Nanobody substitutions against an archaeal ParE toxin

The target is the ParE toxin of an archaeal type II toxin-antitoxin system, parDE: MLLNIMYEIRSIPLFDDVFSKIIPLNKQDDFKRRILKLSENPYAGKPLGYKYLREIKLDKFRVYYMVFDKEVIVLLITVSDKKTQKKTIDFIKQNTHLFKEIVKNINNKGVM

The starting nanobody, numbered sequentially rather than by an antibody scheme: QVQLVESGGGLAQAGGSLRLSCAASGRTDSTYITAWFRQPPGKEREFVAAGIWLFDVTYYADSVKGRFTISRDNAKNTVYLQMNSLKPEDTAVYYCAASKSILFERESNYAYWGQGTQVTVSS

The predicted pose of the binder on its target:
Amino acid sequence: MLLNIMYEIRSIPLFDDVFSKIIPLNKQDDFKRRILKLSENPYAGKPLGYKYLREIKLDKFRVYYMVFDKEVIVLLITVSDKKTQKKTIDFIKQNTHLFKEIVKNINNKGVM
Amino acid sequence: QVQLVESGGGLAQAGGSLRLSCAASGRTDSTYITAWFRQPPGKEREFVAAGIWLFDVTYYADSVKGRFTISRDNAKNTVYLQMNSLKPEDTAVYYCAASKSILFERESNYAYWGQGTQVTVSS
């Protein structure tokens, strides 16, 4: 029997700071609700070269996240517009080991 | 390779201001973070401020929040540290550093370093 697992949504400070900076205030609640749907369907986003590294498109913005099946966590990493998408993906790919380390430490220190 | 050169250090009185510059040359498109560290006399080098310029976000050590501002001029490939309300405890050699990593507080994550510029704040 396959169960639907609810993933915990966590974010790093970079995500929180960029989201609040570039997403219009009047859209932030709607975008948060749309992001929370990843809890039920973490693989809904487009894969970015790795199965666990995904993006979702919210209007003209992209939200980048990683899926951690063992920890049952979706880690929100950052946001970009269309112009900075490629550089943002490159930045995330060069730092995936750090994001994995952050999730590994969540139970100990509450990284978020 | 990236080369970093600090300038703008010197002598200031308490309550005064200085602006440090960090001019970058070489392959600067391969670095994501620029930071300032400082080494007070007889102490270990410590984090001051960082900018993650791809996302236009900045971070500060608690001891300098509200007094120091990090910024960048993309056209000049130069990062600044505006230091206001200077205190004698701000006396240190100030270093700029650059990294590909997102871990901005740990000096071991920075691959490129300037030679440093002395800041001295008298009471």

All structures and binding effects here were predicted, not measured, and may be mistaken.

Trial 1 made S101I and I102V in the nanobody's CDR3. S101 had grazed target N95 and L98, while I102 had packed against target F91, L98 and F99 and made a backbone hydrogen bond to N95. The variant came out behind in the prediction, so the starting design remained the baseline. V102 kept that bond and packed on target F91, N95 and F99, but neither new residue reached L98. Weaker coverage of this leucine may explain the loss.

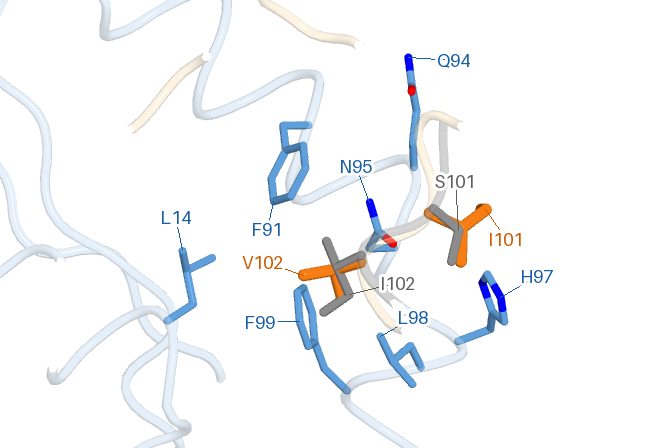
I102V and S101I near target F91, N95, L98 and F99, with old side chains gray, new ones orange and target residues blue. These views use one predicted model apiece and draw its polar contacts as dashes; only those that persist from model to model count as bonds in the text.

Trial 2 combined Y32S in CDR1 with L54G and F55V in CDR2. Y32 had packed on target F91 and Q94 and hydrogen-bonded to Q94. L54 had lain against target K87 and F91, and F55 against L14, V18, T78, T88 and F91. This design fell far behind in the prediction and had no reliable binding pose. Shrinking all these side chains probably removed too much nonpolar surface around target F91.

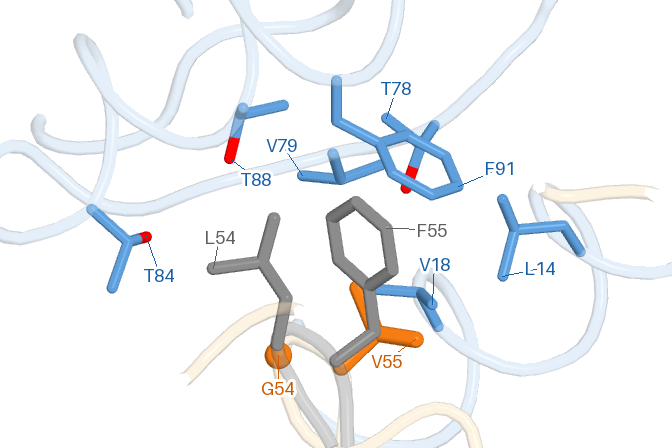
F55V and L54G, overlaid on the baseline pose, near target L14, V18 and F91.

Trial 3 introduced V57L in CDR2 and I102P and E107S in CDR3. V57 had only brushed target L14, D17 and V18, I102 had packed on target F91, L98 and F99, and E107 had no stable contact. The combination came out ahead in the prediction and became the baseline. The longer L57 packed against target D17, and S107 stayed clear. P102 kept target F91 and L98 but gave up F99 and the bond to N95. Proline restricts the backbone and may have steadied the loop, though no substitution was isolated.

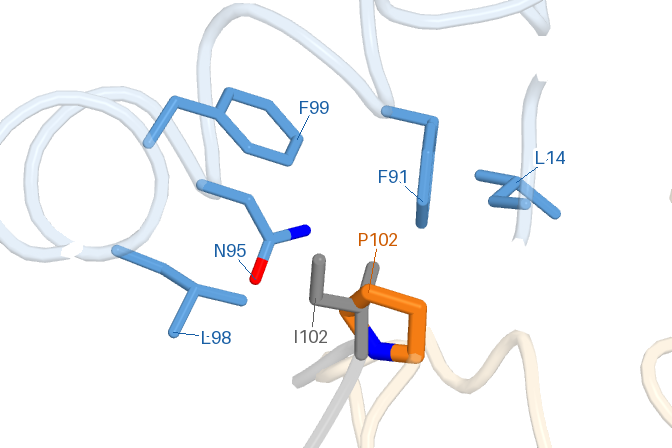
I102P beside target F91, N95, L98 and F99.

Trial 4 made S30V in CDR1, along with L54V and L103V. S30 had skimmed target Q94, L54 had rested on target K87 and F91, and L103 in CDR3 on target L98. The prediction put the variant far behind, with no dependable pose. Valine is shorter than leucine and branches nearer the backbone, so it may have fallen short of the target helix at either site.

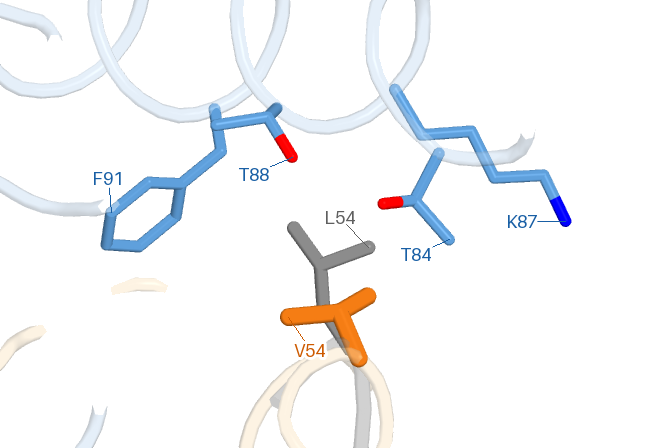
L54V, overlaid on the baseline pose, near target K87 and F91.

Trial 5 paired S30N with F55Y. S30 had been at the edge of target Q94, and F55 had sat among target L14, V18, T78, T88 and F91. The pair came out far behind in the prediction, and its placement was uncertain. Tyrosine adds a hydroxyl that needs both room and a partner, which this largely nonpolar pocket may have accommodated poorly.

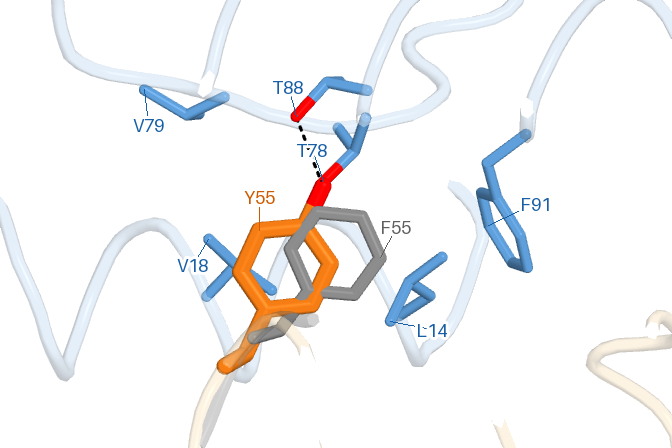
F55Y among target L14, V18, T78, T88 and F91.

Trial 6 brought together Y32H, F55E, Y59D and P102F. Y32, F55 and P102 had all packed on target F91, and Y59 in CDR2 had hydrogen-bonded to target D17. In the prediction this variant finished far behind, without a trustworthy pose. Burying glutamate in a nonpolar pocket and placing aspartate near the acidic target D17 were both plausible costs.

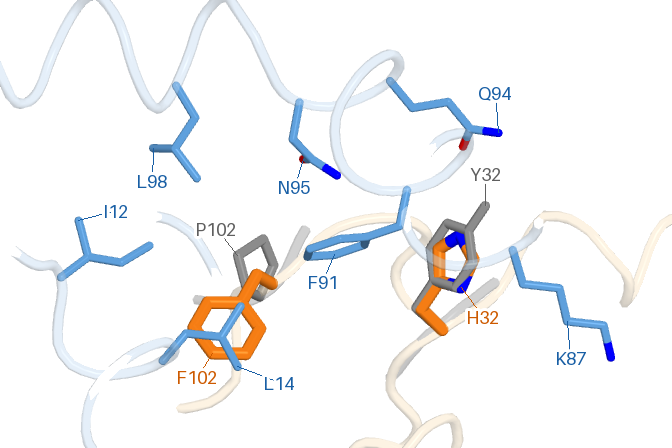
P102F and Y32H, overlaid on the baseline pose, near target F91, Q94 and L98.

Trial 7 made L54R and L57W. L54 had contacted target K87 and F91, and L57 had leaned on target D17. The result was far behind in the prediction, and no convincing complex emerged. Arginine may have been repelled by target K87, and tryptophan may have been too bulky for its site.

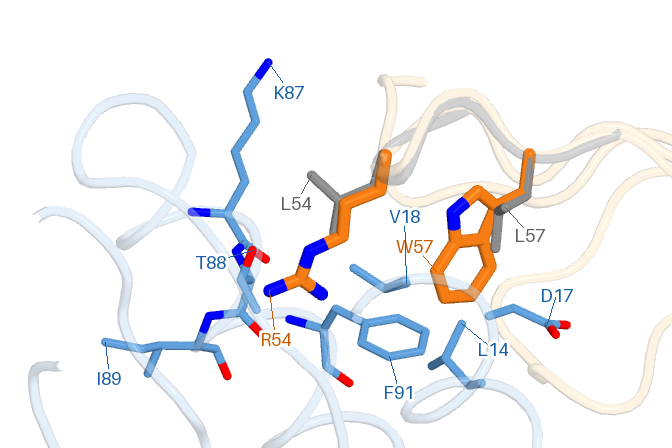
L57W and L54R, overlaid on the baseline pose, near target D17, K87 and F91.

Trial 8 made T31I in CDR1, I52L in CDR2, and F104Y and N109S in CDR3. None of the old residues had touched the target consistently. The prediction placed this design ahead, and it became the baseline with all four substitutions. Only L52 reached the target, grazing L14. Nearby, nanobody Y59 gained packing on target D17, while F55 lost it on target T88. These small shifts did not clearly explain the gain.

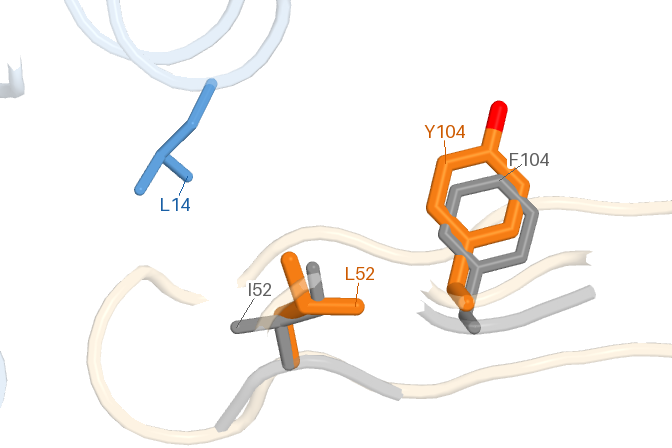
I52L and F104Y, with target L14.

Trial 9 combined L54Y and D56Q in CDR2. L54 had packed on target K87 and F91, while D56 had engaged target K21 through packing, a salt bridge and a backbone hydrogen bond. The variant came out far behind in the prediction. Y54 retained target K87 but lost F91, and Q56 only brushed target K21 and I22. Neutral glutamine cannot form a salt bridge, and new packing of nanobody L57 on target K21 apparently did not make up for these losses.

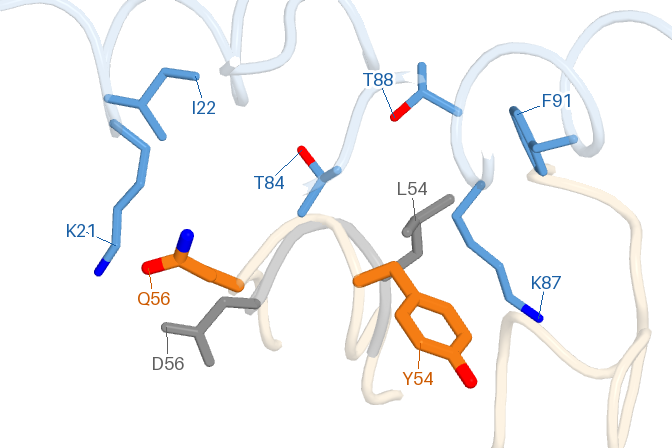
L54Y and D56Q near target K21, I22, K87 and F91.

Trial 10 made F55L and L103T. F55 had filled the space between target L14, V18, T78 and F91, and L103 had covered target L98. This pair landed far behind in the prediction, with no reliable pose. Leucine is hydrophobic but lacks the broad, flat ring of phenylalanine, and threonine offers less nonpolar surface than leucine. Either change could have loosened the fit.

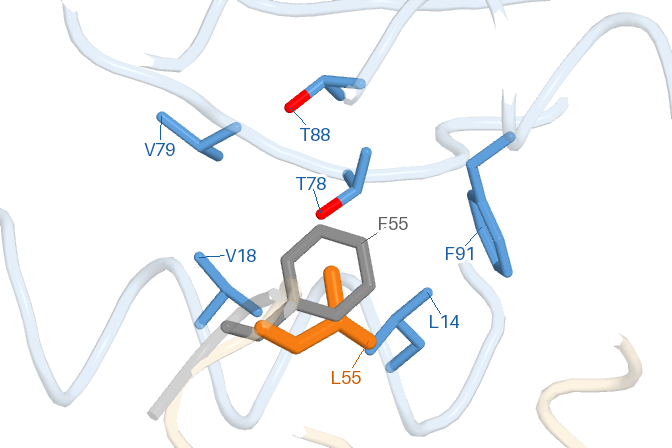
F55L, overlaid on the baseline pose, among target L14, V18, T78 and F91.

Trial 11 joined S30H to F55Y. S30 had lightly touched target Q94, and F55 had packed on target L14, V18, T78 and F91. The design came out far behind in the prediction. H30 still only grazed target Q94. Y55 kept target L14 and V18 and hydrogen-bonded to T78, T88 and the backbone of V79, and L57 gained target K21. However, both Y55 and L54 lost their packing on target F91, and Y32 lost its packing on Q94. New hydrogen bonds seemed a poor exchange for that close fit.

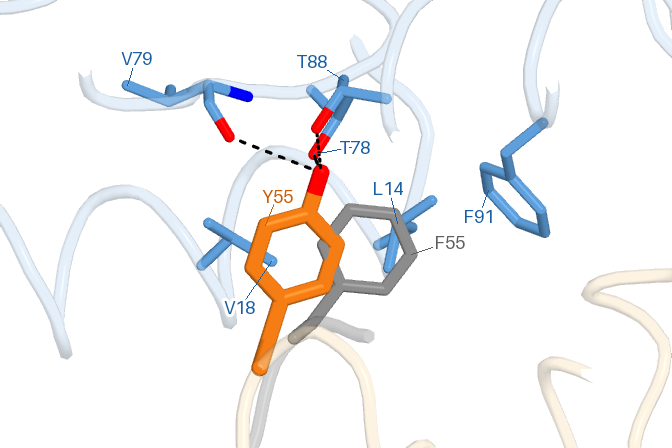
F55Y with target L14, V18, T78, V79, T88 and F91.

Trial 12 made S30N and I33T in CDR1. S30 had only skimmed target Q94, and I33 had no lasting contact. This variant came out ahead in the prediction and took over as the baseline. N30 packed against target Q94 and hydrogen-bonded to it, while T33 stayed off the target. The longer amide side chain probably reached a partner that serine could not, although T33 may also have contributed. This result made F55Y the likelier cause of the loss in trial 5.

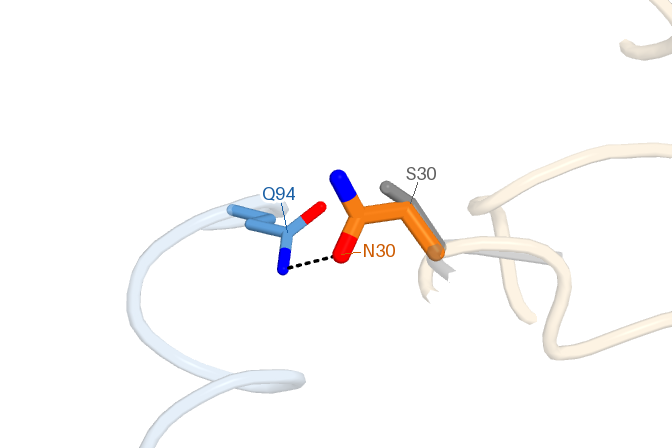
S30N beside target Q94.

Trial 13 made N30S and L57V, restoring two starting residues. N30 had bonded to target Q94, and L57 had packed on target D17. The prediction left the variant far behind. S30 lost the hydrogen bond, and V57 merely brushed target L14, D17, V18 and K21. Nanobody F55 regained target T88 and P102 picked up N95, apparently without compensating. Reach at position 30, position 57 or both seemed to matter.

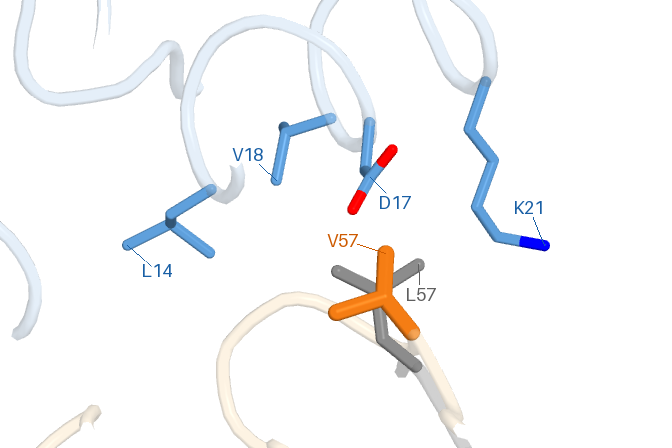
L57V near target L14, D17, V18 and K21.

Trial 14 introduced S101R and L103N. S101 had made glancing contact with target N95 and L98, and L103 had packed on L98. The pair came out behind in the prediction. R101 only grazed target N95, and N103 scarcely reached L98. As in trial 1, the loss coincided with poorer coverage of this leucine, which a polar amide is ill suited to provide.

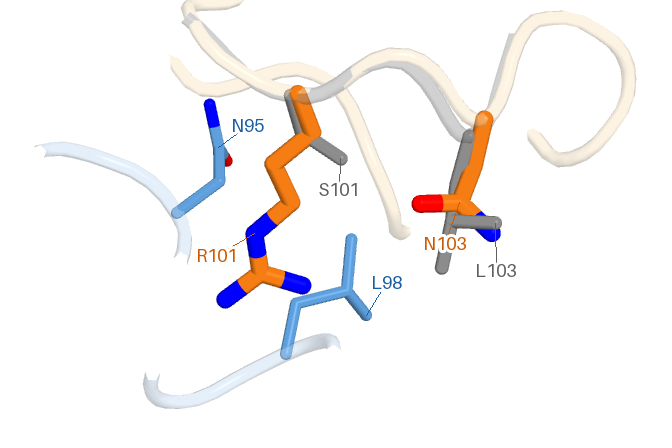
S101R and L103N near target N95 and L98.

Trial 15 changed CDR2 with L54S, F55L, D56W and Y59H. L54 and F55 had shared target F91, D56 had paired with target K21, and Y59 had bonded to target D17. The design ended far behind in the prediction and could not be placed with confidence. It probably gave up hydrophobic packing and charge pairing together, so no single substitution could be blamed.

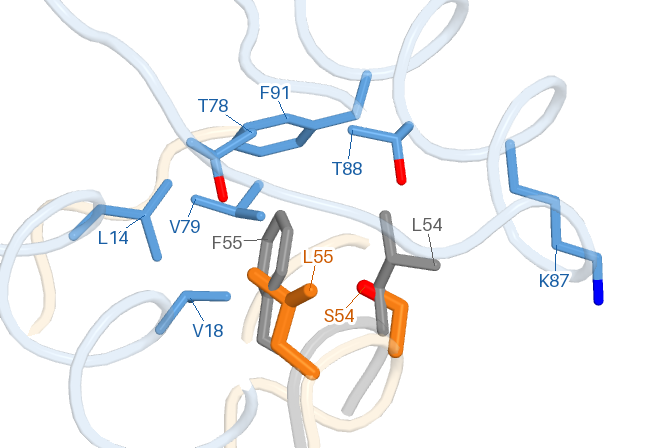
F55L and L54S, overlaid on the baseline pose, near target L14, V18, K87 and F91.

Trial 16 made L52S, F55L, Y59D and P102A. L52 had grazed target L14, F55 had occupied the adjoining pocket, Y59 had bonded to target D17, and P102 had rested on target F91 and L98. This set came out far behind in the prediction, again without a credible pose. Smaller side chains probably left gaps, and D59 may have repelled target D17.

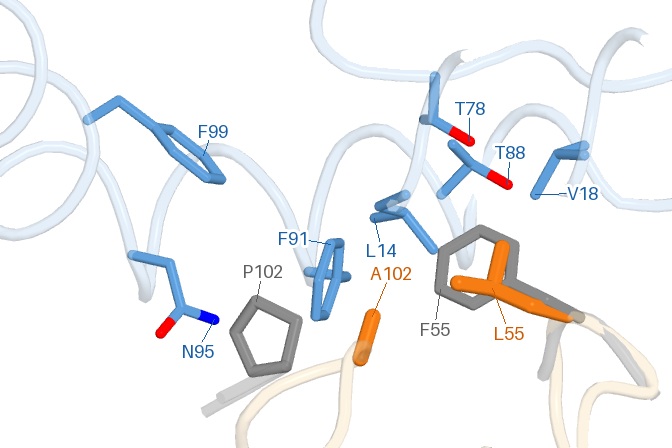
F55L and P102A, overlaid on the baseline pose, near target L14, V18, F91 and F99.

Trial 17 combined N30S, L57V, P102I and L103D. N30 had engaged target Q94, L57 target D17, P102 target F91 and L98, and L103 target L98. The prediction put the combination far behind. S30 and V57 made only light contacts, I102 packed on target F91 and F99 but not L98, and D103 had no stable contact. Uncovering target L98 may have hurt, but N30S and L57V had already fallen far behind without these CDR3 changes.

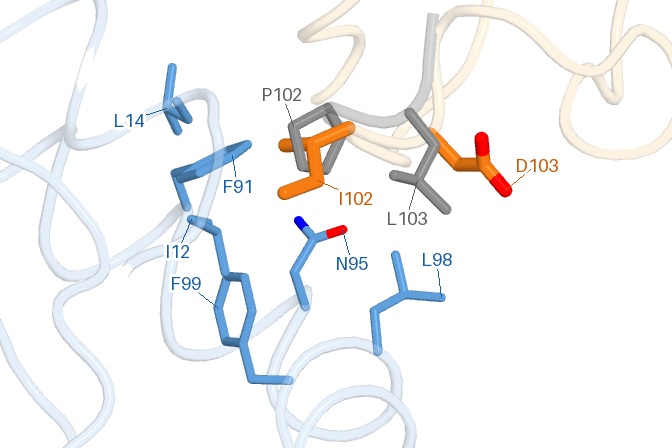
P102I and L103D near target F91, L98 and F99.

The best design was the baseline from trial 12, carrying S30N, T31I, I33T, I52L, V57L, I102P, F104Y, E107S and N109S. It came out far ahead of the start in the prediction, with a confidently modelled interface.

Its sequence: QVQLVESGGGLAQAGGSLRLSCAASGRTDNIYTTAWFRQPPGKEREFVAAGLWLFDLTYYADSVKGRFTISRDNAKNTVYLQMNSLKPEDTAVYYCAASKSPLYERSSSYAYWGQGTQVTVSS

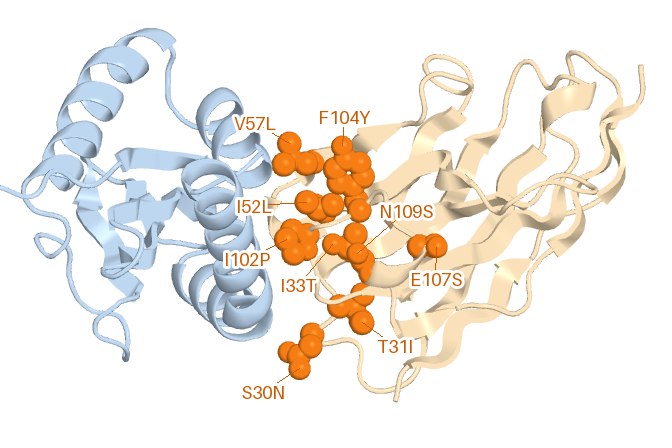
The whole final complex, with the target pale blue, the nanobody pale orange and side chains that differ from the start as orange spheres.

For this target, the predictions favored a hydrophobic core around target F91, supplied by nanobody Y32, L54, F55 and P102. Phenylalanine at 55 suited the pocket lined by target L14, V18 and T78, and leucine at 54 spanned target K87 and F91. Every variant replacing either came out far behind, though always with other substitutions present. Nonpolar P102 and L103 covered target L98.

Around that core, the predictions favored matched polar partners: nanobody N30 and Y32 for target Q94, an acidic D56 for target K21, Y59 with L57 packed alongside for target D17, and the K100 backbone for target N95. They argued against shrinking the core side chains, putting a hydroxyl or charge at 55, placing like charges near target D17 or K87, and making position 103 polar.